# A nanobody interface on a putative quinol monooxygenase

A helical glutamate, ringed by arginine and serine side chains from the binder, distinguished this site on a putative quinol monooxygenase from Pseudonocardia sp. The binder was a nanobody, numbered here sequentially along its chain. All structures, and all judgments of whether a change strengthened or weakened binding, were computed rather than measured.

Target sequence: MFDSPTPPTLLAKLTALPGKDNEVAALLAELAQEVRAEPGNVVFTVHRLRDDQNVFLVYEVYEDEHAFRAHMSTTHGLTFNERIETLVEGGASQLTWLTSNDT

Starting nanobody: QVQLVESGGGSVQAGGSLRLSCAASGNTSIIKSVGWFRQAPGKEREGVAALRTRSGRTYYADSVKGRFTVSLDNAKNTVYLQMNSLKPEDTALYYCAALIFYVSLLDLREEDFHYWGQGTQVTVSA

The predicted pose of the binder on its target:
């Protein structure tokens, strides 16, 4: 995982607990502004499922493994993770690592 | 680098108890969660329990709920798995594993965990 030869690319899924979807949405909007300002972030786009407003999908791309490790230690990321722990199923996102099929 | 060392395995009769230890060393500040996994002979490795190190929240597989308890001693950088009311079906090689991202622990997916111990054998006889 840490020796990936390609830009780290992932899909993060968050499922808000009942009644918490708007709070999670607001926290994700705030986080997105901070993450997009990271020097090594290439993509950070937040989506919700059309048929289930509790489910959020975040598509993320970082320049390299160093950039992703820097992302993991940001204050804004750590603060976000503390705030959502009681708001989403499992206390965090579920991560799926991706390989590009287009390049 | 993070190193994990399990201890406390052994043999016990059904209905007995054992406590496993997972001592963490190295760059332990990056650890977000510690999980316990087990692999019985001829079976796939499965998640048993996990603990979020900052909040202390715990997660358990249905097969062990009410019988197993995971806990953390921050001063010793050690996570414990207290196993009570042991059954022969609990016989397995038990591993601890560390996760360095904030990832959902509902499914206890082994692919989410980055660092693994060597395993400690637990044998429960009828």
């Amino acid at each position: 995982m840490f020796d990936s030869p390609t830009p780290p690319t992932l899909l993060a899924k968050l499922t808000a607990l009942p009644g918490k979807d708007n709070e999670v949405a607001a926290l994700l909007a705030e986080l997105a502004q901070e993450v997009r300002a990271e020097p090594g972030n290439v993509v950070f786009t937040v989506h919700r499922l059309r048929d289930d407003q509790n489910v959020f999908l975040v598509y993320e791309v970082y320049e390299d493994e160093h950039a992703f490790r820097a992302h993991m230690s940001t204050t804004h990321g750590l603060t976000f993770n503390e705030r959502i722990e009681t708001l989403v199923e499992g206390g965090a996102s579920q991560l799926t690592w991706l390989t590009s099929n287009d390049t | 680098q993070v190193q994990l060392v399990e201890s406390g395995g052994g043999s016990v009769q059904a209905g007995g108890s054992l406590r496993l230890s997972c001592a963490a060393s190295g760059n332990t500040s990056i650890i977000k969660s510690v999980g316990w996994f087990r692999q019985a002979p001829g079976k796939e490795r499965e998640g048993v329990a996990a603990l979020r190190t900052r909040s202390g929240r715990t997660y358990y597989a249905d097969s062990v709920k009410g019988r197993f308890t995971v806990s953390l001693d921050n001063a010793k950088n050690t996570v414990y798995l207290q196993m009570n009311s042991l059954k022969p079906e609990d016989t397995a090689l038990y591993y601890c594993a560390a996760l360095i991202f904030y990832v959902s622990l509902l499914d206890l997916r082994e692919e989410d965990f980055h660092y693994w111990g060597q395993g400690t054998q637990v044998t429960v006889s009828a």

The binder's CDR2 loop faced target Glu82, Glu85 and Gly90, while CDR3 reached across helix, loop and strand. Each design was made from the parent sequence, meaning the best found so far, and replaced it only if predicted to bind better.

## Glu85 and the neighbouring loop

The first design changed CDR2 Arg52 to Leu. The arginine had formed a salt bridge with target Glu85 and a hydrogen bond to the Gly90 backbone. The predicted direction of binding was downward. No reliable pose emerged, plausibly because leucine offered neither a charge nor a side-chain hydrogen-bond donor.

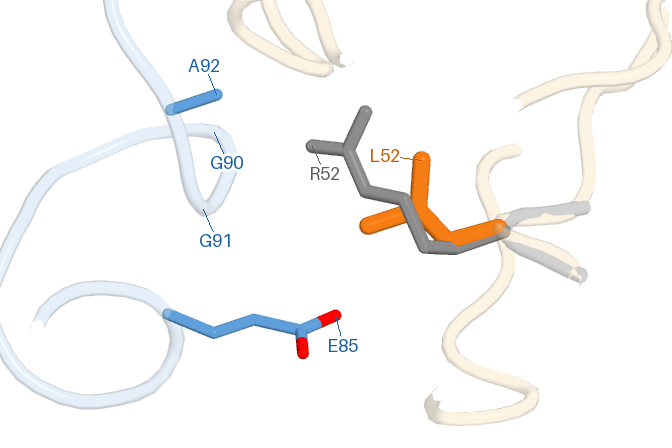
Arg52 to Leu overlaid on the parent pose, with the old side chain gray, the new one orange, and target Glu85 and Gly90 to Ala92 blue. These views use one predicted model apiece and draw its polar contacts as dashes; the text goes by what most predictions agree on, which may be fewer bonds.

The next design combined Arg52 to Leu with Tyr102 to Ser and Leu106 to Lys, at CDR3 positions that had rested against target Asn81 and Glu89, respectively. According to the prediction, it bound worse than the parent sequence. Its placement was uncertain, and losing Arg52 may have been sufficient cause.

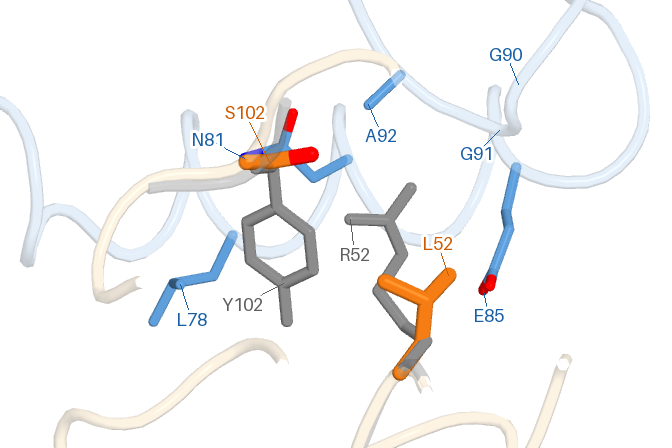
Tyr102 to Ser and Arg52 to Leu on the parent pose, near target Asn81, Glu85 and Gly90.

Ser104 to Val altered a CDR3 residue that lay against target Gly90 and Gln94 and hydrogen-bonded, backbone to backbone, with Ser93. With this change applied, computed binding went down. The complex could not be modelled confidently; a branched side chain may have crowded the closely paired backbones.

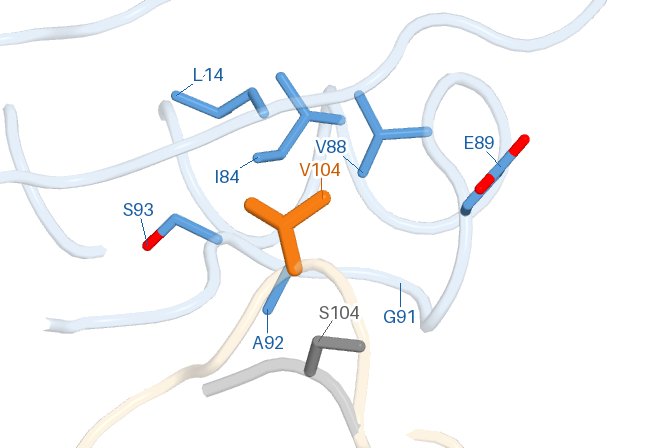
Ser104 to Val on the parent pose, near target Glu89, Ala92 and Ser93.

## The hydrophobic patch

Thr28 to Ile was paired with Phe101 to Tyr. Thr28, in CDR1, had made no persistent contact, whereas Phe101, in CDR3, had touched target Phe2, Phe68, Met72, Leu95 and Trp97. Predicted binding moved upward, and both changes were carried forward. Ile28 remained unengaged, and Tyr101 touched only Phe68 and Met72. These contacts did not explain the gain, nor could this design apportion it.

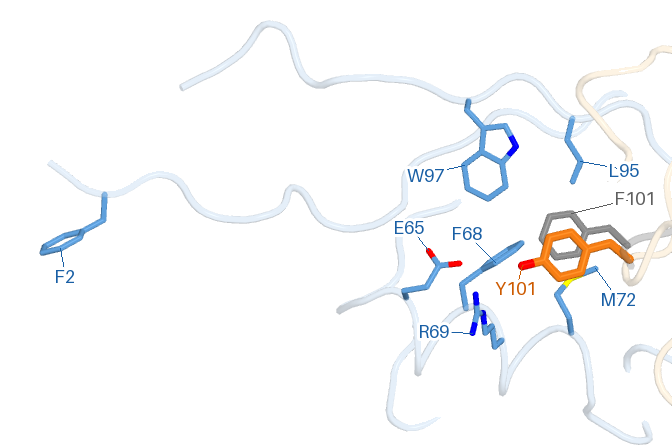
Phe101 to Tyr among target Phe2, Phe68, Met72, Leu95 and Trp97.

## The acidic helix, loop and strand

Arg54 to Ser was tested with Leu105 to Ile. Arg54, in CDR2, had leaned on target Glu82 in a salt bridge, and the Leu105 backbone, in CDR3, had hydrogen-bonded to that of Gly90. The variant was predicted to bind far worse than the parent sequence. It had no dependable pose, possibly through loss of the charge pair, although isoleucine could also have strained the loop.

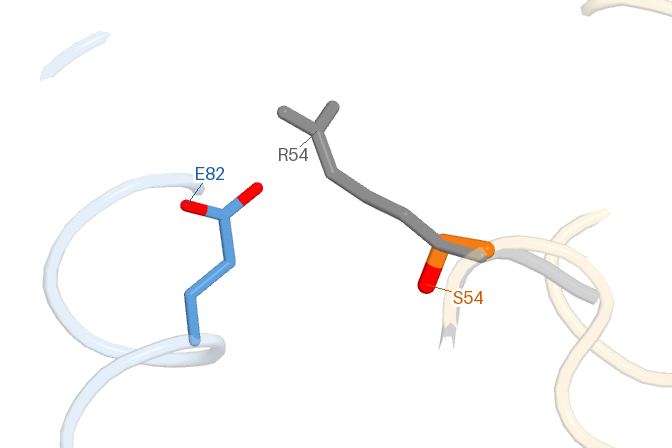
Arg54 to Ser on the parent pose, beside target Glu82.

Another design joined Tyr101 to Leu, Tyr102 to Phe and Leu105 to Gly. Tyr101 had contacted target Phe68 and Met72, Tyr102 had met Asn81, and Leu105 had bonded to Gly90. When these changes were applied, modelled binding fell steeply. No convincing complex remained. The missing ring at 101, the missing hydroxyl at 102 and glycine's flexibility were all possible causes.

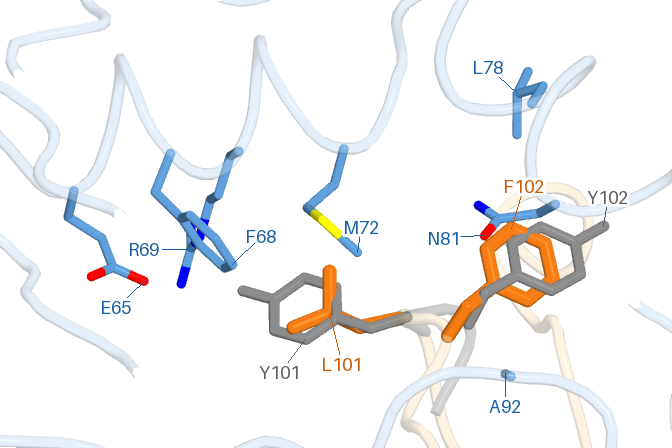
Tyr101 to Leu and Tyr102 to Phe on the parent pose, near target Phe68, Met72 and Asn81.

In CDR3, Arg109 to Gly replaced a residue that lay along target Gln94 and hydrogen-bonded to the Leu95 backbone. The predicted effect on binding was sharply downward. The binder could not be placed reliably, suggesting that the long arginine side chain had tethered CDR3 to the strand, or that glycine loosened the loop.

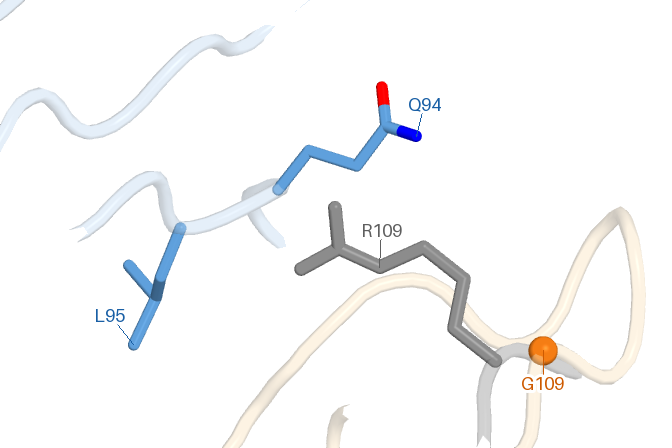
Arg109 to Gly beside target Gln94 and Leu95.

Leu106 to Lys was then examined alone, at a position that only grazed target Glu89 and Gly90. By prediction, this variant bound worse than the parent sequence. The binder adopted a different pose, in which the lysine found no lasting partner. A nearby glutamate was apparently not enough to secure a new salt bridge.

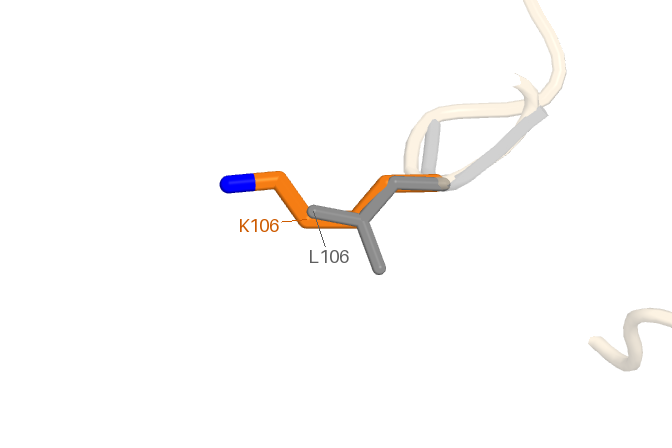
Leu106 to Lys, with the earlier binder overlaid on the new pose.

Ser55 to Thr added a methyl group to a CDR2 residue hydrogen-bonded to target Glu85. With threonine in place, expected binding dropped greatly. The pose was unresolved even though a hydroxyl remained, so the methyl may have clashed or turned that hydroxyl away from the carboxylate.

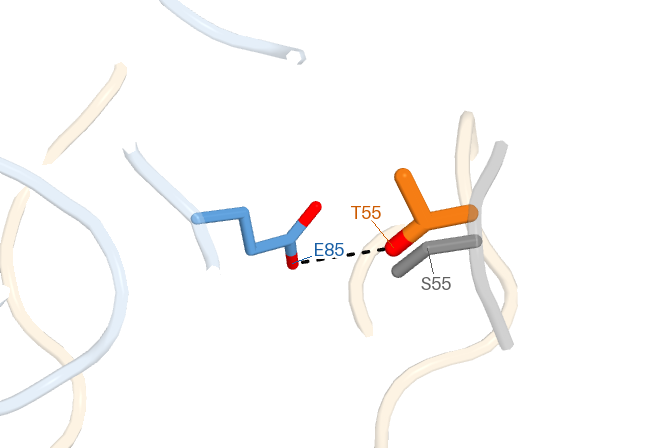
Ser55 to Thr beside target Glu85.

## CDR3 from the patch to the loop

The following design combined Leu99 to Thr, Tyr101 to Phe and Asp107 to Asn, all in CDR3. Leu99 had lacked a stable target contact, Tyr101 had touched Phe68 and Met72, and Asp107 had hydrogen-bonded to Gln94. The computed direction of binding was upward, and this became the parent sequence. Phe101 regained target Phe2, Leu95 and Trp97, neither Thr99 nor Asn107 held a steady contact, and binder Ser104 left Gln94. Broader packing, removal of a negative charge near an acidic surface and altered loop shape could not be distinguished as explanations here.

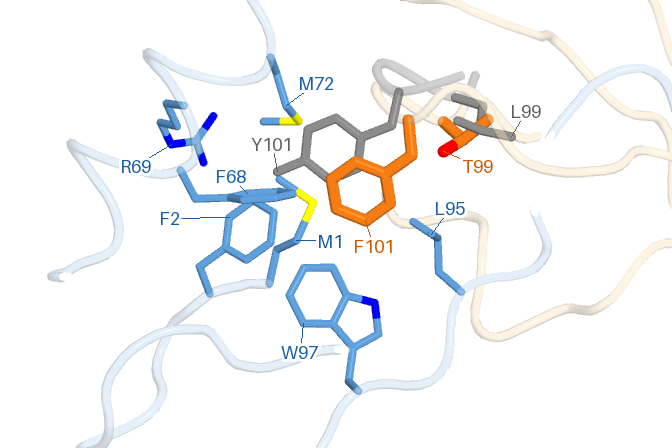
Tyr101 to Phe and Leu99 to Thr, with target Phe2, Phe68, Met72, Leu95 and Trp97.

Ile100 to Trp was coupled with Ser104 to Asn. Ile100, in CDR3, had touched target Met1, while Ser104 had met Gly90 and paired with the Ser93 backbone. According to the prediction, the variant bound far worse than the parent sequence. Trp100 reached Phe68 and Met72; Asn104 stayed against Gly90 but bonded to the Glu89 backbone instead of Ser93. Binder Arg52, Tyr102 and Leu106 gained packing, while Tyr59 and Val103 lost theirs on target Gly90 and Leu95. The new contacts seemingly could not compensate for a disturbed fit along the strand.

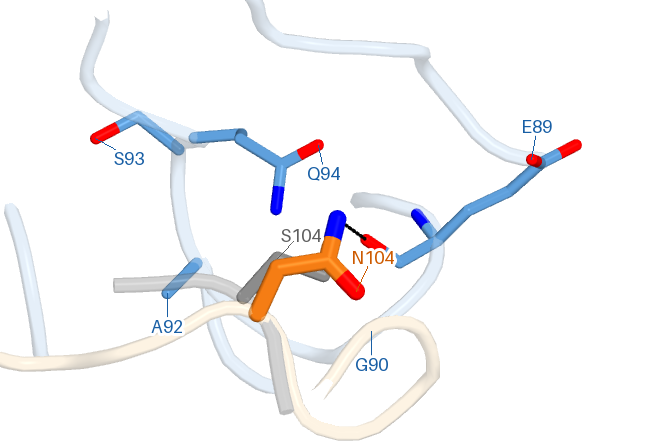
Ser104 to Asn near target Glu89, Gly90 and Ser93.

Ser104 to Ala and Leu105 to Phe changed the residues whose backbones bonded to target Ser93 and Gly90. With both applied, predicted binding declined steeply. Those bonds survived, and binder Leu106 settled against Gly90 and Gln94. However, Arg52 lost a hydrogen bond to the target's Gly91 backbone, Tyr59 left Gly90, and Arg109 left Gln94. The cost may therefore have arisen away from the changed positions.

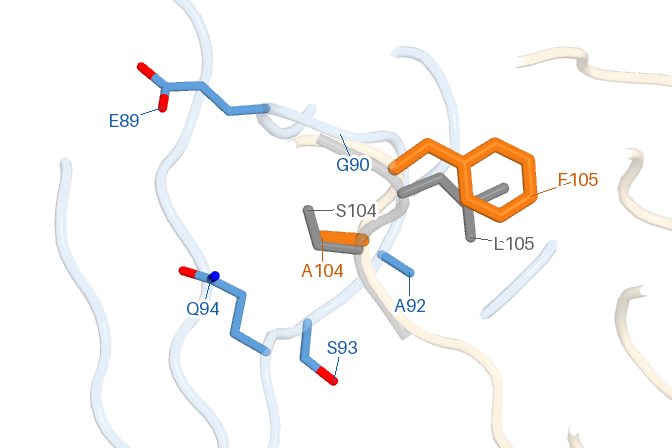
Ser104 to Ala and Leu105 to Phe near target Gly90, Ser93 and Gln94.

## The helical face and adjoining loop

Arg54 to Asn came with Ile100 to Met. Arg54 had rested on target Leu78 and formed the Glu82 salt bridge, and Ile100 had contacted Met1. The predicted shift in binding was downward. Asn54 merely brushed Glu82, as Met100 did target Arg69 and Met72. As with serine at 54, a neutral side chain probably sacrificed useful attraction, though neither change was tested alone.

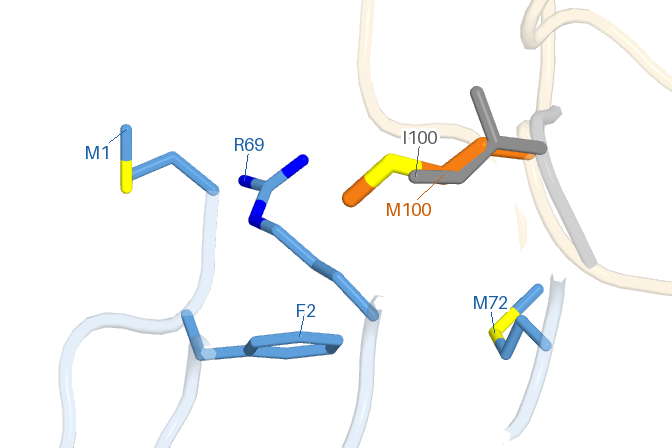
Ile100 to Met among target Met1, Phe2, Arg69 and Met72.

Tyr102 to Asn and Leu106 to Asp replaced, respectively, a ring lying against target Asn81 and a side chain skimming Glu89 and Gly90. The calculation had this variant binding far worse than the parent sequence. No trustworthy pose was found. Asparagine may have covered too little of the helix, and Glu89 may have repelled the aspartate.

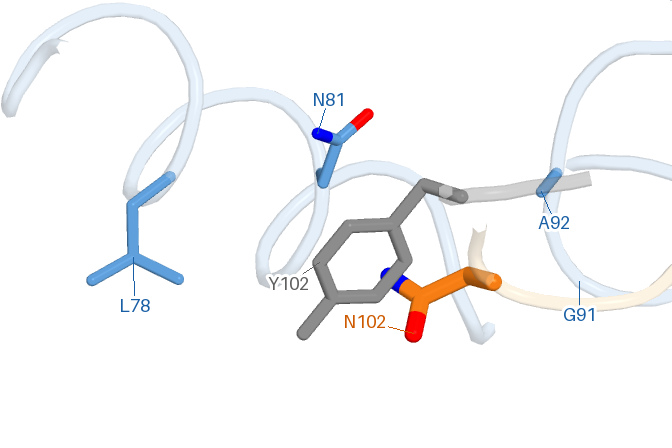
Tyr102 to Asn on the parent pose, near target Leu78 and Asn81.

Ser104 to Glu and Leu105 to Arg introduced charges where the binder backbone paired with target Ser93 and Gly90. Once they were applied, computed binding went far down. The binding geometry was indeterminate, perhaps because long, charged side chains were hard to accommodate so close to the target's loop.

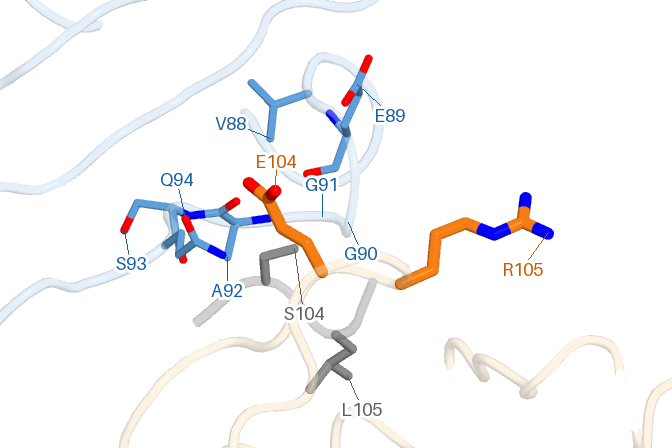
Ser104 to Glu and Leu105 to Arg on the parent pose, along target Val88 to Gln94.

## The aromatic and charged contacts

Phe101 to Tyr was next made alone, at the ring contacting target Phe2, Phe68, Met72, Leu95 and Trp97. Predicted binding moved upward, and the change was retained. Tyr101 kept Phe68, Met72 and Trp97; binder Ser104 recovered Gln94, while Arg52 lost its bond to Gly91. The hydroxyl had no identified partner but may have suited a partly exposed edge of the patch. This result also implied that the previous gain had come from Thr99, Asn107 or both, rather than from phenylalanine.

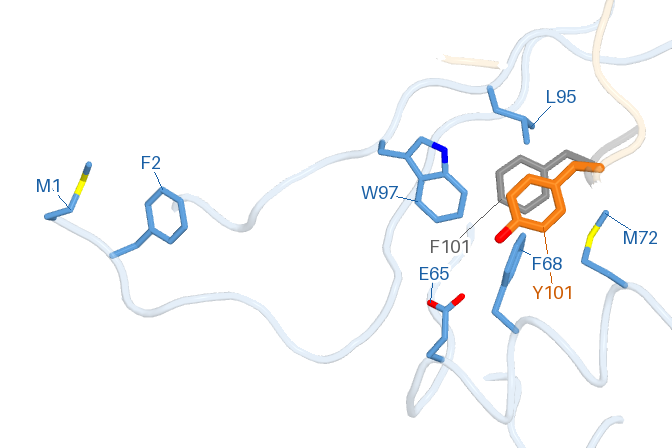
Phe101 to Tyr with target Phe2, Phe68, Met72, Leu95 and Trp97.

Arg52 to Asp, Leu105 to Tyr and Arg109 to Gln were made together. Arg52 had engaged target Glu85 and Gly90, Leu105 the Gly90 backbone, and Arg109 both Gln94 and Leu95. The variant was predicted to bind far worse than the parent sequence. It lacked a credible pose, plausibly because aspartate repelled Glu85 and glutamine fell short of the strand.

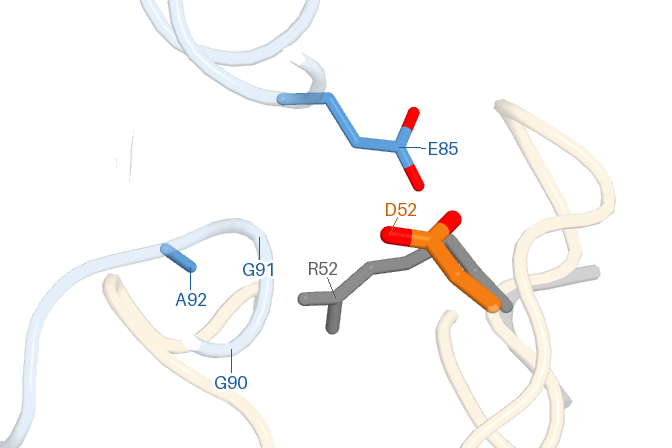
Arg52 to Asp on the parent pose, near target Glu85 and Gly90.

## The interface as a whole

The best design carried Thr28 to Ile, Leu99 to Thr, Phe101 to Tyr and Asp107 to Asn. It was predicted to bind far better than the starting nanobody, with moderate confidence in its modelled interface.

Best sequence: QVQLVESGGGSVQAGGSLRLSCAASGNISIIKSVGWFRQAPGKEREGVAALRTRSGRTYYADSVKGRFTVSLDNAKNTVYLQMNSLKPEDTALYYCAATIYYVSLLNLREEDFHYWGQGTQVTVSA

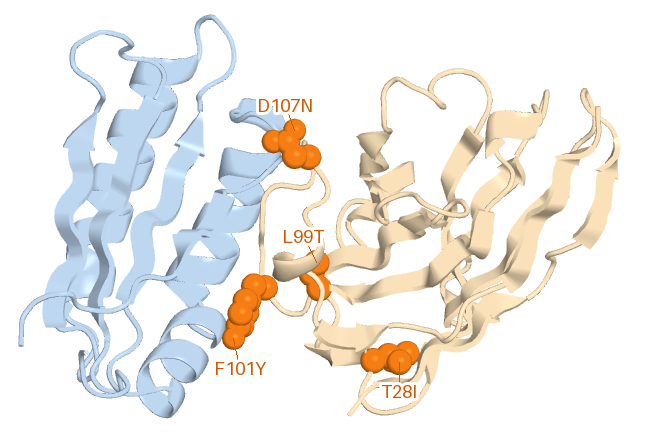
The whole complex, with the target pale blue, the binder pale orange and side chains differing from the start as orange spheres.

Against the target's acidic helix, the predictions favored arginine at binder position 52 and serine at 55 for Glu85, and probably arginine at 54 for Glu82. In CDR3 they favored tyrosine over phenylalanine at 101 on the hydrophobic patch, serine at 104 beside the Ser93 backbone, and arginine at 109 along the strand. Support for Tyr102, Leu105 and the Thr99 and Asn107 pair came only from combined changes. The predictions argued against removing these arginines, branching at 55 or 104, and placing charge at 106. Added contacts counted for little in designs that disturbed the existing fit to the target's loop and strand.